# Mutational analysis of an antibody Fv against a GYD domain-containing protein

The target is a GYD domain-containing protein from a Deltaproteobacteria bacterium: MIQINNAKLLKGYDHWKNEFEKESNIQMRERAGIKVLAYGWNEERERMYSVVEIESPESVKQVLMSPEGMQAIQDAGVDMTSMEMIPLT

The starting Fv, numbered sequentially along each chain, is: VH: QVQLQQSGPELVRPGVSVKISCKGSGYNFLALFLHWVKQSHAESLEWIGVIMISLGLTNYNQKFKDKATMTVDISSSTAYLELARLTSEDSAIYYCARTHKDHVALAYWGQGTLVTVSS VL: DIVMTQTPKFLLVSAGDKVTITCKASQSIEKKLTWYQQKPGQSPKLLIYYADILQAGVPDRFTGSGYGTDFTFTISTVQAEDLAVYFCQQQYTFPYTFGGGTKVEIK

Modelled complex:
């Protein structure tokens, strides 16, 4: 399943990108069956966008609610209240 | 100022349920994780679970899976802990606590809610 | 579950003494160890996270150290206001678990 994610950032895009590209975060996403196809910043909307391929929605939930996943969310500064997750079929 | 205000003490009979509230203020209630902790004695703290407020996603300590239910009412900035089929072993102080914005340790704690189960 | 063994259970000390509390994890938790203080009648208060990082606003007489399984919490010069129960907590894996607490009394 392909999904487009977008959100506002509390700590800026450069900070988010540095966290997103950390080896530990790459490995965490790989264990969850999440393949990152693209990501970037939209200047006009002031939002991060990412396009991912997800093997299992349940695996994604398990990673988000793991200690490592919760730490990653806090560190990256994603505004979860603004988060949009748009599945494509 | 960040505040977590919990509901008042409960004195209940065995076998009933109780629902404890935790109202957040002074911060964006949806932005963070909220935890529940049981204190049976001055030297006994147990982690009940965590809820990601924005998505309502939960993870429970297996010990409490059939005892505790964590929910949230986003419109009122209030989290709830429901304890089912109470016994004397459930008599304790129950805390809500949230993470810091910059790390996952529990930086802010509610005042605690005393639950007393009397026979 | 990761068992957190906290020692000693009780300390009676004088103001100005050095207090040392240890916490041993049953398996490696890396640096994901937190220390809380609970004064009589109060909620727990975060003192130290990631084993050795002092929470903002906490006096520098409180320190922490350790990695893996063996962790130490120190009050360099204890004060009367430090009368409390101290807890460690691991946040490495679910369920999060606490140590059994150390009651510190000031004579």
């Amino acid at each position: 399943m392909i999904q487009i994610n977008n959100a506002k950032l509390l700590k800026g895009y450069d900070h988010w990108k540095n966290e997103f590209e950390k080896e530990s975060n790459i490995q965490m996403r790989e264990r969850a069956g999440i393949k990152v196809l693209a990501y970037g910043w939209n200047e006009e909307r002031e939002r991060m966008y990412s396009v991912v391929e997800i093997e299992s929605p349940e695996s994604v939930k398990q990673v988000l609610m793991s200690p490592e996943g919760m730490q990653a969310i806090q560190d990256a500064g994603v505004d979860m209240t603004s988060m949009e997750m748009i599945p494509l079929t | 100022q960040v505040q977590l205000q919990q509901s008042g003490p409960e004195l209940v009979r065995p076998g009933v349920s109780v629902k404890i509230s935790c109202k957040g203020s002074g911060y964006n209630f949806l932005a963070l994780f909220l935890h529940w902790v049981k204190q049976s004695h001055a030297e006994s703290l147990e982690w009940i679970g965590v809820i990601m407020i924005s998505l309502g996603l939960t993870n429970y300590n297996q010990k409490f899976k059939d005892k505790a239910t964590m929910t949230v009412d986003i419109s009122s900035s209030t989290a709830y802990l429901e304890l089912a089929r109470l016994t004397s072993e459930d008599s304790a102080i129950y805390y809500c606590a949230r993470t810091h914005k910059d790390h996952v340790a529990l930086a802010y704690w509610g005042q605690g809610t005393l639950v007393t189960v009397s026979s | 579950d990761i068992v957190m063994t906290q020692t000693p259970k009780f300390l009676l000390v004088s103001a100005g003494d050095k207090v040392t509390i240890t916490c041993k994890a049953s398996q490696s938790i890396e640096k994901k160890l937190t220390w809380y203080q609970q004064k009589p009648g109060q909620s727990p208060k975060l003192l130290i996270y990631y084993a050795d990082i002092l929470q903002a606003g906490v006096p520098d007489r409180f320190t922490g150290s350790g990695y893996g399984t063996d962790f130490t919490f120190t009050i360099s010069t204890v004060q009367a206001e430090d009368l409390a129960v101290y807890f460690c907590q691991q946040q490495y894996t679910f369920p999060y678990t606490f140590g059994g607490g150390t009651k510190v009394e000031i004579k």

All structures and effects on binding described here are computed predictions, not measurements.

## The heavy-chain loops and the target helix around M70

In simulations of the complex, the heavy A31G/V104I variant is predicted to bind more favorably than the starting design and becomes the running best. Heavy G31 gives up alanine's marginal contact with target T81, while heavy I104 keeps valine's packing against target Q71 but not Q74. Heavy L30 leaves target T81 and heavy L32 meets target M80, suggesting that CDR-H1 settles differently. Either mutation could account for the gain.

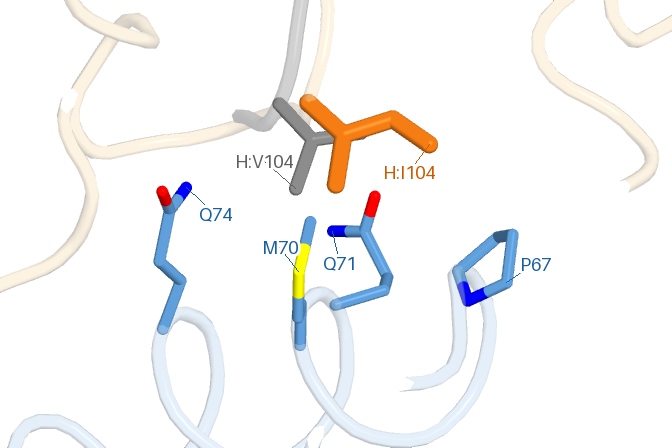
Heavy V104I beside target P67, M70, Q71 and Q74, with the old side chain gray, the new one orange and target residues blue. Only one of the repeated predictions is pictured each time, with dashes for its possible hydrogen bonds; the text counts only contacts that most of the models share.

Following heavy H35W/N59F, the binder is predicted to bind far less tightly, and the running best stands. Heavy H35 previously grazed target M70, and heavy N59 hydrogen-bonded to the backbone of target M65. Phenylalanine cannot form that bond, and the larger rings may crowd the interface, but the variant cannot be placed reliably.

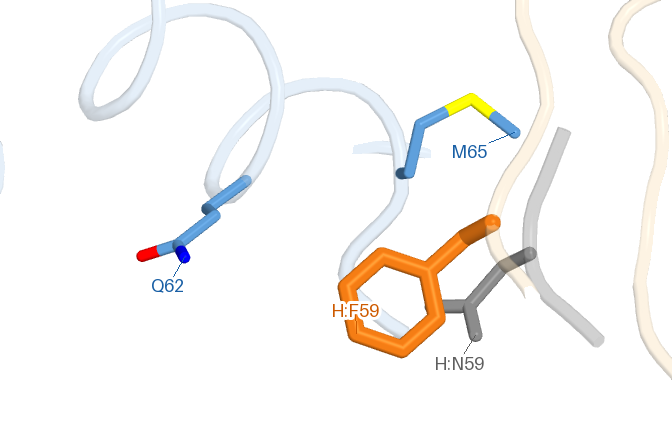
Heavy N59F beside target Q62 and M65.

The computed affinity of the heavy F33I/T58I plus light Y96P variant comes out behind that of the running best. Heavy F33 spans target M70, I73 and Q74, whereas isoleucine reaches only M70. Light P96 loses tyrosine's packing on target P67, heavy L32 and V50 also lose contacts, and heavy position 58 stays peripheral. Removing broad aromatic surfaces plausibly leaves the helix less well covered.

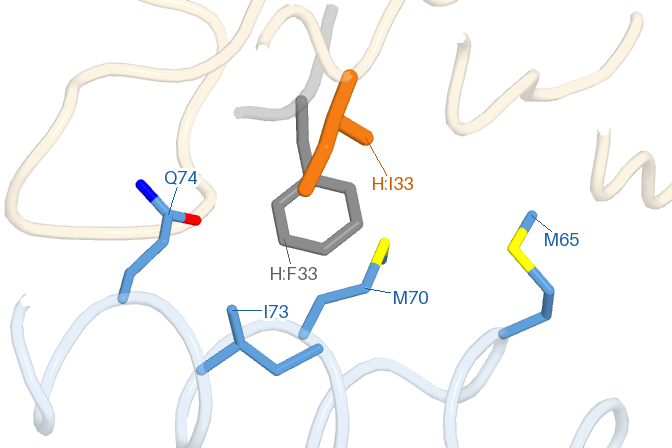
Heavy F33I with target M65, M70, I73 and Q74.

Relative to the running best, heavy N28R/F33L makes the Fv a much poorer predicted binder. Heavy N28 had no stable contact, so suspicion falls on losing the heavy F33 ring from the helix. However, there is no dependable model of this complex, and an effect of the arginine cannot be excluded.

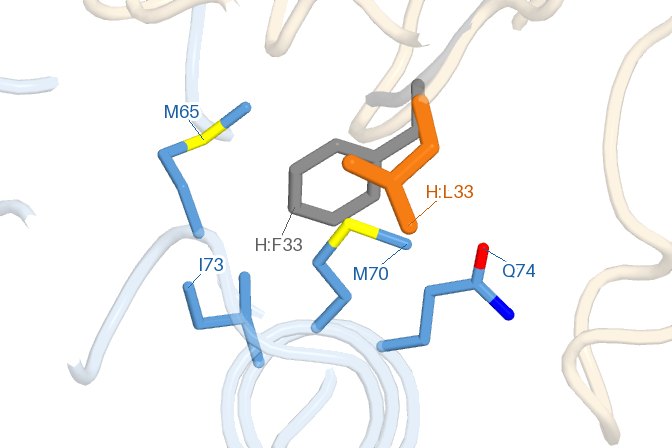
Heavy F33L, laid onto the earlier design's pose, with target M65, M70, I73 and Q74.

## CDR-H3 and the interface rim

For heavy L30K/H100G with light T93E, predicted binding improves, and this design becomes the running best. Heavy K30 reaches target T81, which leucine did not. Heavy G100 loses histidine's backbone hydrogen bond to target Q74, and light position 93 still only brushes target P67. Heavy L32 and F33 release target Q74, but F33 replaces L32 on target M80, and heavy M52 gains target M80 and M83. Better burial of these methionines may outweigh the lost bond.

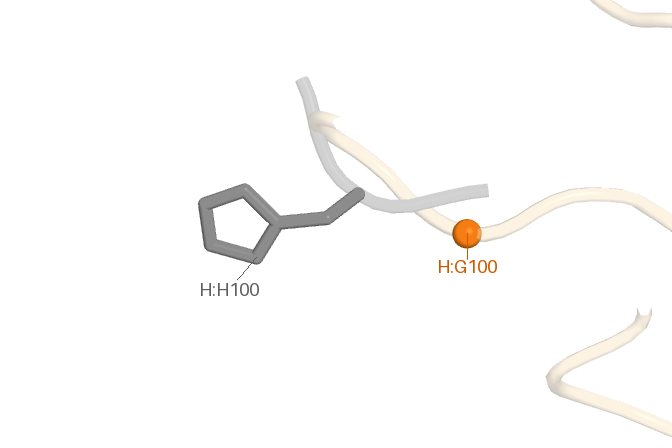
Heavy H100G, with no target residue close enough to be drawn.

Heavy G31A/D102N is next compared with the running best, and the variant is modelled to bind more weakly. Both positions make only glancing contacts before and after. The cost may be indirect: although heavy M52 gains target L64, it loses M83, and target M80 loses both its packing with heavy F33 and its backbone hydrogen bond to heavy S54.

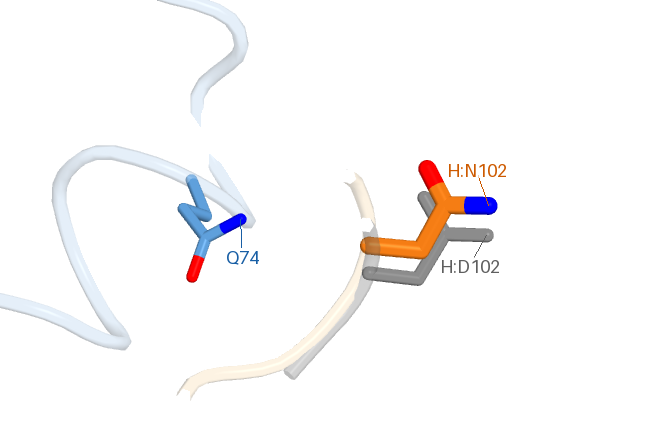
Heavy D102N beside target Q74.

In simulations, heavy I104V with light Y92F/E93D is predicted to bind less favorably than the running best. Heavy I104 by now covers target P67, M70 and Q71, and the shorter valine no longer reaches P67. Heavy N59 also loses its packing on target M65. Both light-chain positions stay marginal to target P67, so the missing methylene is a plausible, though not isolated, cause.

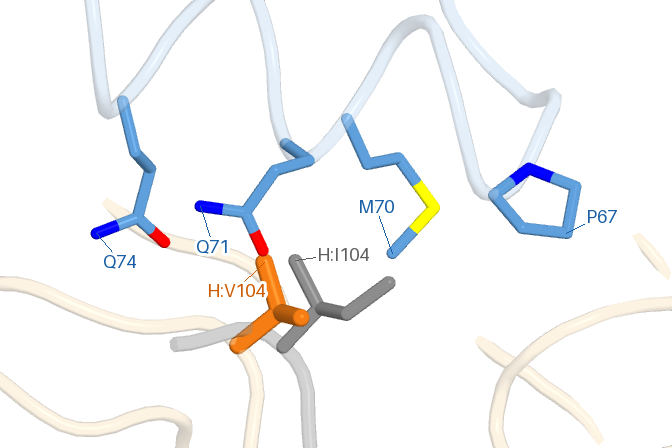
Heavy I104V with target P67, M70, Q71 and Q74.

## CDR-H2, CDR-H1 and the target methionines

Following heavy T58N/D102T, the binder is expected to bind more tightly, and both mutations are carried forward. Heavy position 58 keeps its backbone hydrogen bond to target K61, and heavy position 102 still skims target Q71 and Q74, so the local contacts do not explain the gain. Elsewhere, heavy M52 and L57 meet target L64, and heavy N28 replaces K30 against target T81.

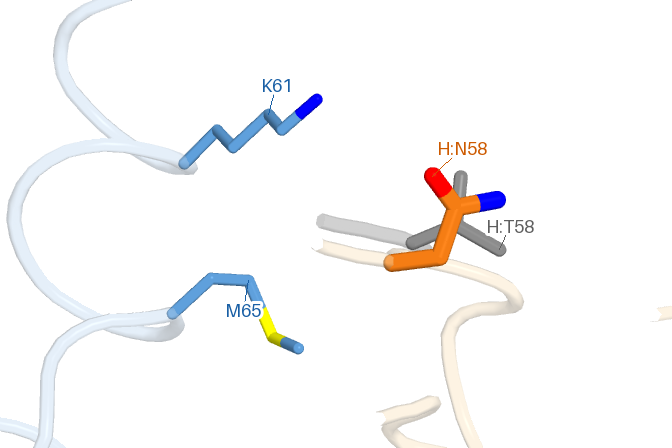
Heavy T58N beside target K61 and M65.

The predicted affinity of the heavy N58T reversion comes out even with the running best, which retains asparagine. The bond to target K61 survives, as befits a backbone interaction, while heavy K30 regains target T81 and heavy L57 leaves target L64. This points to heavy D102T as the main source of the preceding gain.

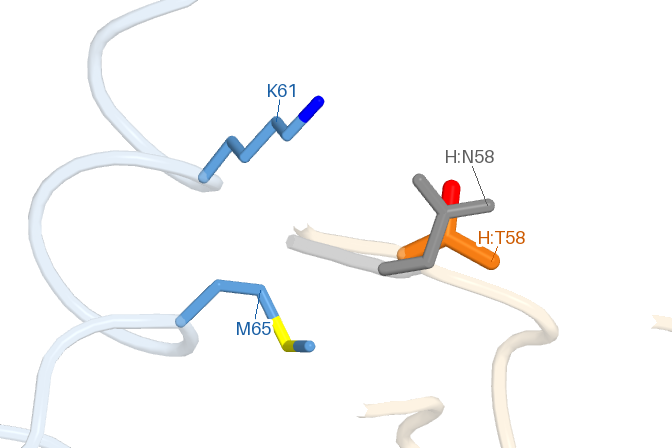
Heavy N58T beside target K61 and M65.

Relative to the running best, heavy I51L/L57S yields a far poorer binder in the predictions. Heavy I51 scarcely met target M65, whereas heavy L57 lay against target L64 and M65. A small, polar serine would cover this hydrophobic patch poorly, although no trustworthy bound arrangement emerges to confirm this reading.

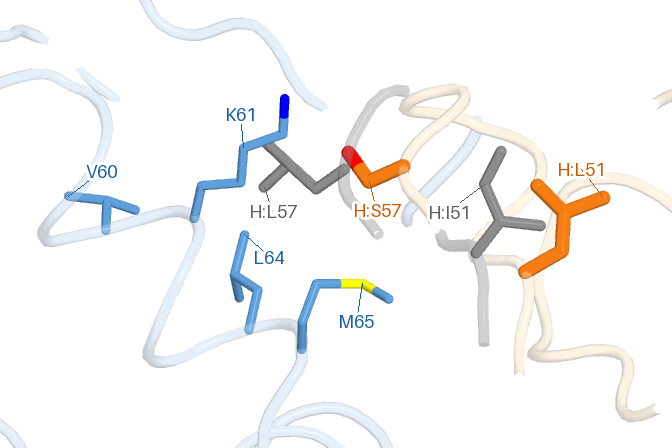
Heavy I51L/L57S with target V60, K61, L64 and M65.

For heavy G31M/S54M, computed binding deteriorates relative to the running best. Heavy M31 adds packing on target T81, but heavy M54 lacks serine's hydroxyl and loses the hydrogen bond to the backbone of target M80. Heavy F33, M52 and L57 also lose target M80, M83 and L64, respectively. The small donor may help seat the neighboring hydrophobic side chains.

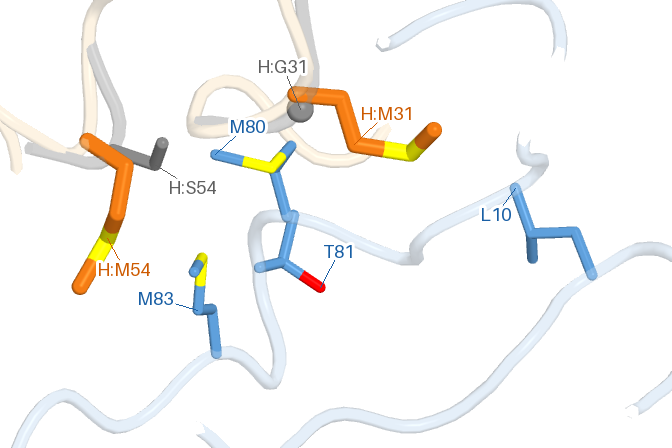
Heavy G31M/S54M with target L10, M80, T81 and M83.

Set against the running best, the heavy L32F variant is predicted to bind more tightly and takes its place. Leucine lightly touched target Q74 and M80, and phenylalanine only grazes M80. The gain belongs to this mutation, yet the contacts do not explain it; the ring may support the conformation of CDR-H1.

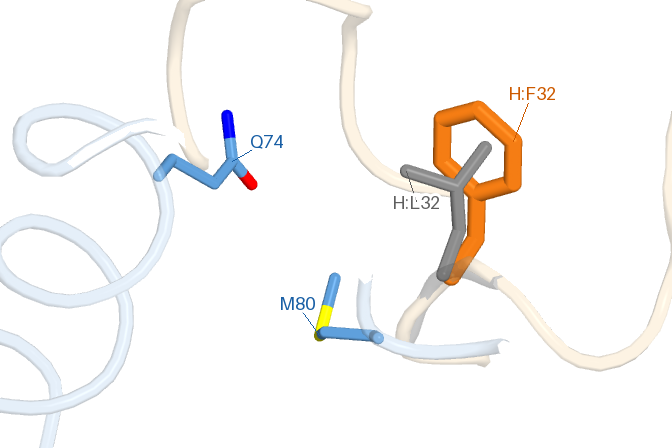
Heavy L32F beside target Q74 and M80.

In the simulated complex, heavy F33Y/V50Y/L57I is predicted to bind far less favorably than the running best. Heavy Y33 and Y50 gain hydrogen bonds to the backbones of target L64 and M65, respectively. However, heavy Y33 loses target I73, and heavy I57 trades target L64 for K61. Heavy M52, L55 and N58 also lose their hold on target M65, M85 and K61, respectively. The added bonds apparently cannot compensate for a disturbed CDR-H2 fit.

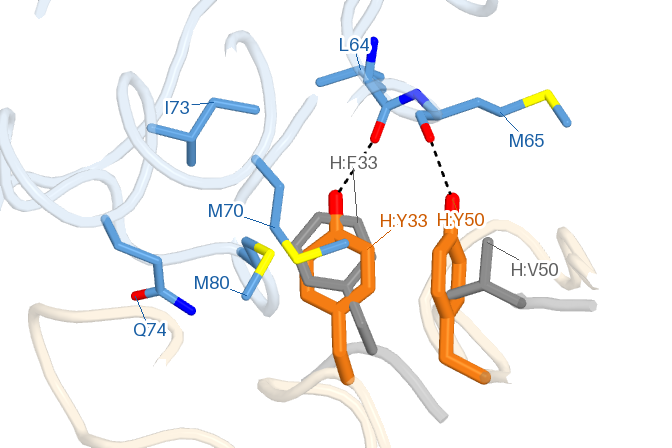
Heavy F33Y/V50Y with target L64, M65, M70, I73, Q74 and M80.

## The light chain and the surface from target K61 to Q74

Following light Y50L, the binder is expected to bind about as tightly as the running best, which keeps tyrosine. Leucine forfeits the hydrogen bond to target Q71 and makes no lasting contact. That bond appears dispensable, perhaps because water can satisfy the glutamine equally well.

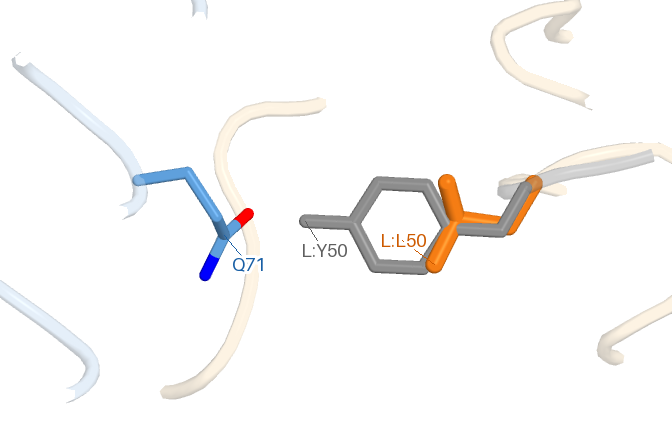
Light Y50L beside target Q71.

The modelled affinity of heavy F32V with light Q91K comes out behind that of the running best. The two positions remain marginal to target M80 and P67, respectively, but heavy V50 and N59 lose packing on target M65, and heavy I104 leaves target P67. Reduced bulk in CDR-H1 or the new charge could be shifting the loops.

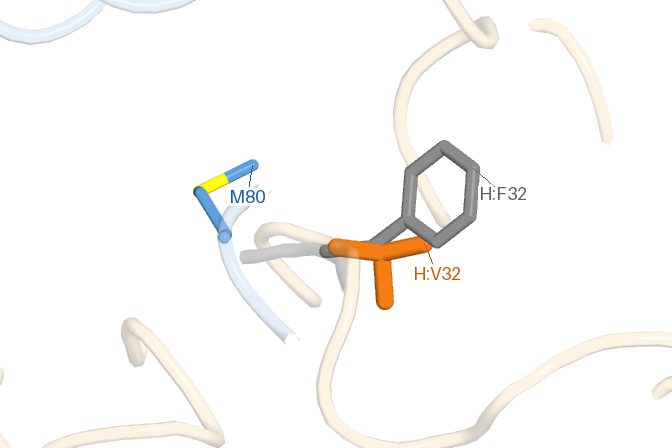
Heavy F32V beside target M80.

Relative to the running best, heavy L57T/I104P makes a much poorer predicted binder. Heavy T57 exchanges target L64 for K61, while heavy P104 keeps target Q71 but loses P67 and M70. Heavy N58 also loses its bond to target K61. New contacts elsewhere with target M70 and Q74 seem unable to replace the packing of the larger aliphatic side chains.

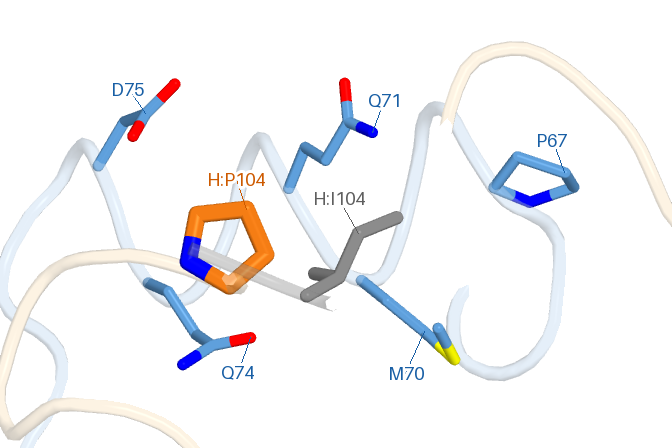
Heavy I104P with target P67, M70, Q71, Q74 and D75.

For heavy N58D/T99I, predicted binding persists essentially unchanged, and the running best is retained. Heavy D58 keeps the backbone bond to target K61 and adds a salt bridge, while heavy I99 rests against target Q74, which threonine only brushed. Heavy F33 replaces V50 on target M65. The cost of desolvating polar groups may cancel the added contacts.

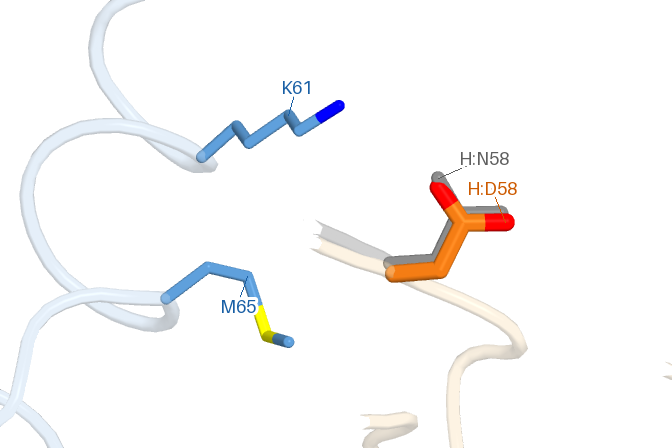
Heavy N58D beside target K61 and M65.

## The assembled interface

The best design overall carries heavy L30K/A31G/L32F/T58N/H100G/D102T/V104I and light T93E. It is predicted to bind far better than the starting Fv, with a confidently modelled interface.

Its sequence is: VH: QVQLQQSGPELVRPGVSVKISCKGSGYNFKGFFLHWVKQSHAESLEWIGVIMISLGLNNYNQKFKDKATMTVDISSSTAYLELARLTSEDSAIYYCARTGKTHIALAYWGQGTLVTVSS VL: DIVMTQTPKFLLVSAGDKVTITCKASQSIEKKLTWYQQKPGQSPKLLIYYADILQAGVPDRFTGSGYGTDFTFTISTVQAEDLAVYFCQQQYEFPYTFGGGTKVEIK

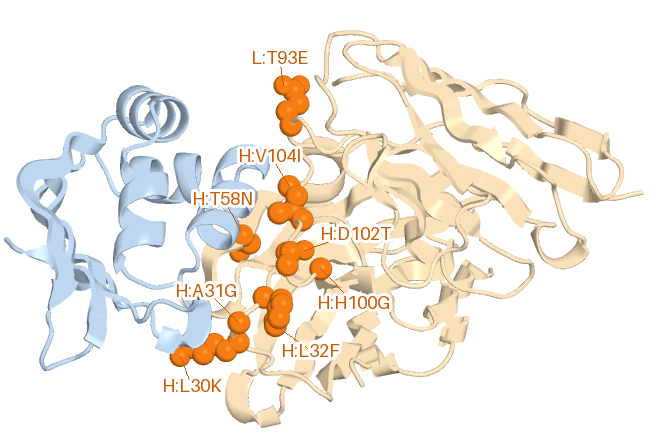
The whole final complex, with the target pale blue, the binder pale orange and side chains that differ from the start as orange spheres.

The predictions favor close hydrophobic coverage of this methionine-rich target. Phenylalanine at heavy 33 covers target M70, I73 and M80, leucine at heavy 57 covers target L64 and M65, and isoleucine at heavy 104 covers target P67, M70 and Q71. Heavy V50, M52 and L55 and light F94 and Y96 complete the surface, while the small polar heavy S54 and N59 bond to the target backbone. At the rim, phenylalanine is favored at heavy 32 and apparently threonine at heavy 102, whereas heavy 58 and light 50 tolerate some substitution.

Although most mutations were assessed in combination, the predictions argue against removing the ring at heavy 33, shrinking heavy 57 or 104, or placing bulky nonpolar residues at heavy 54 or 59. They favor preserving the hydrophobic fit over adding polar contacts at its expense.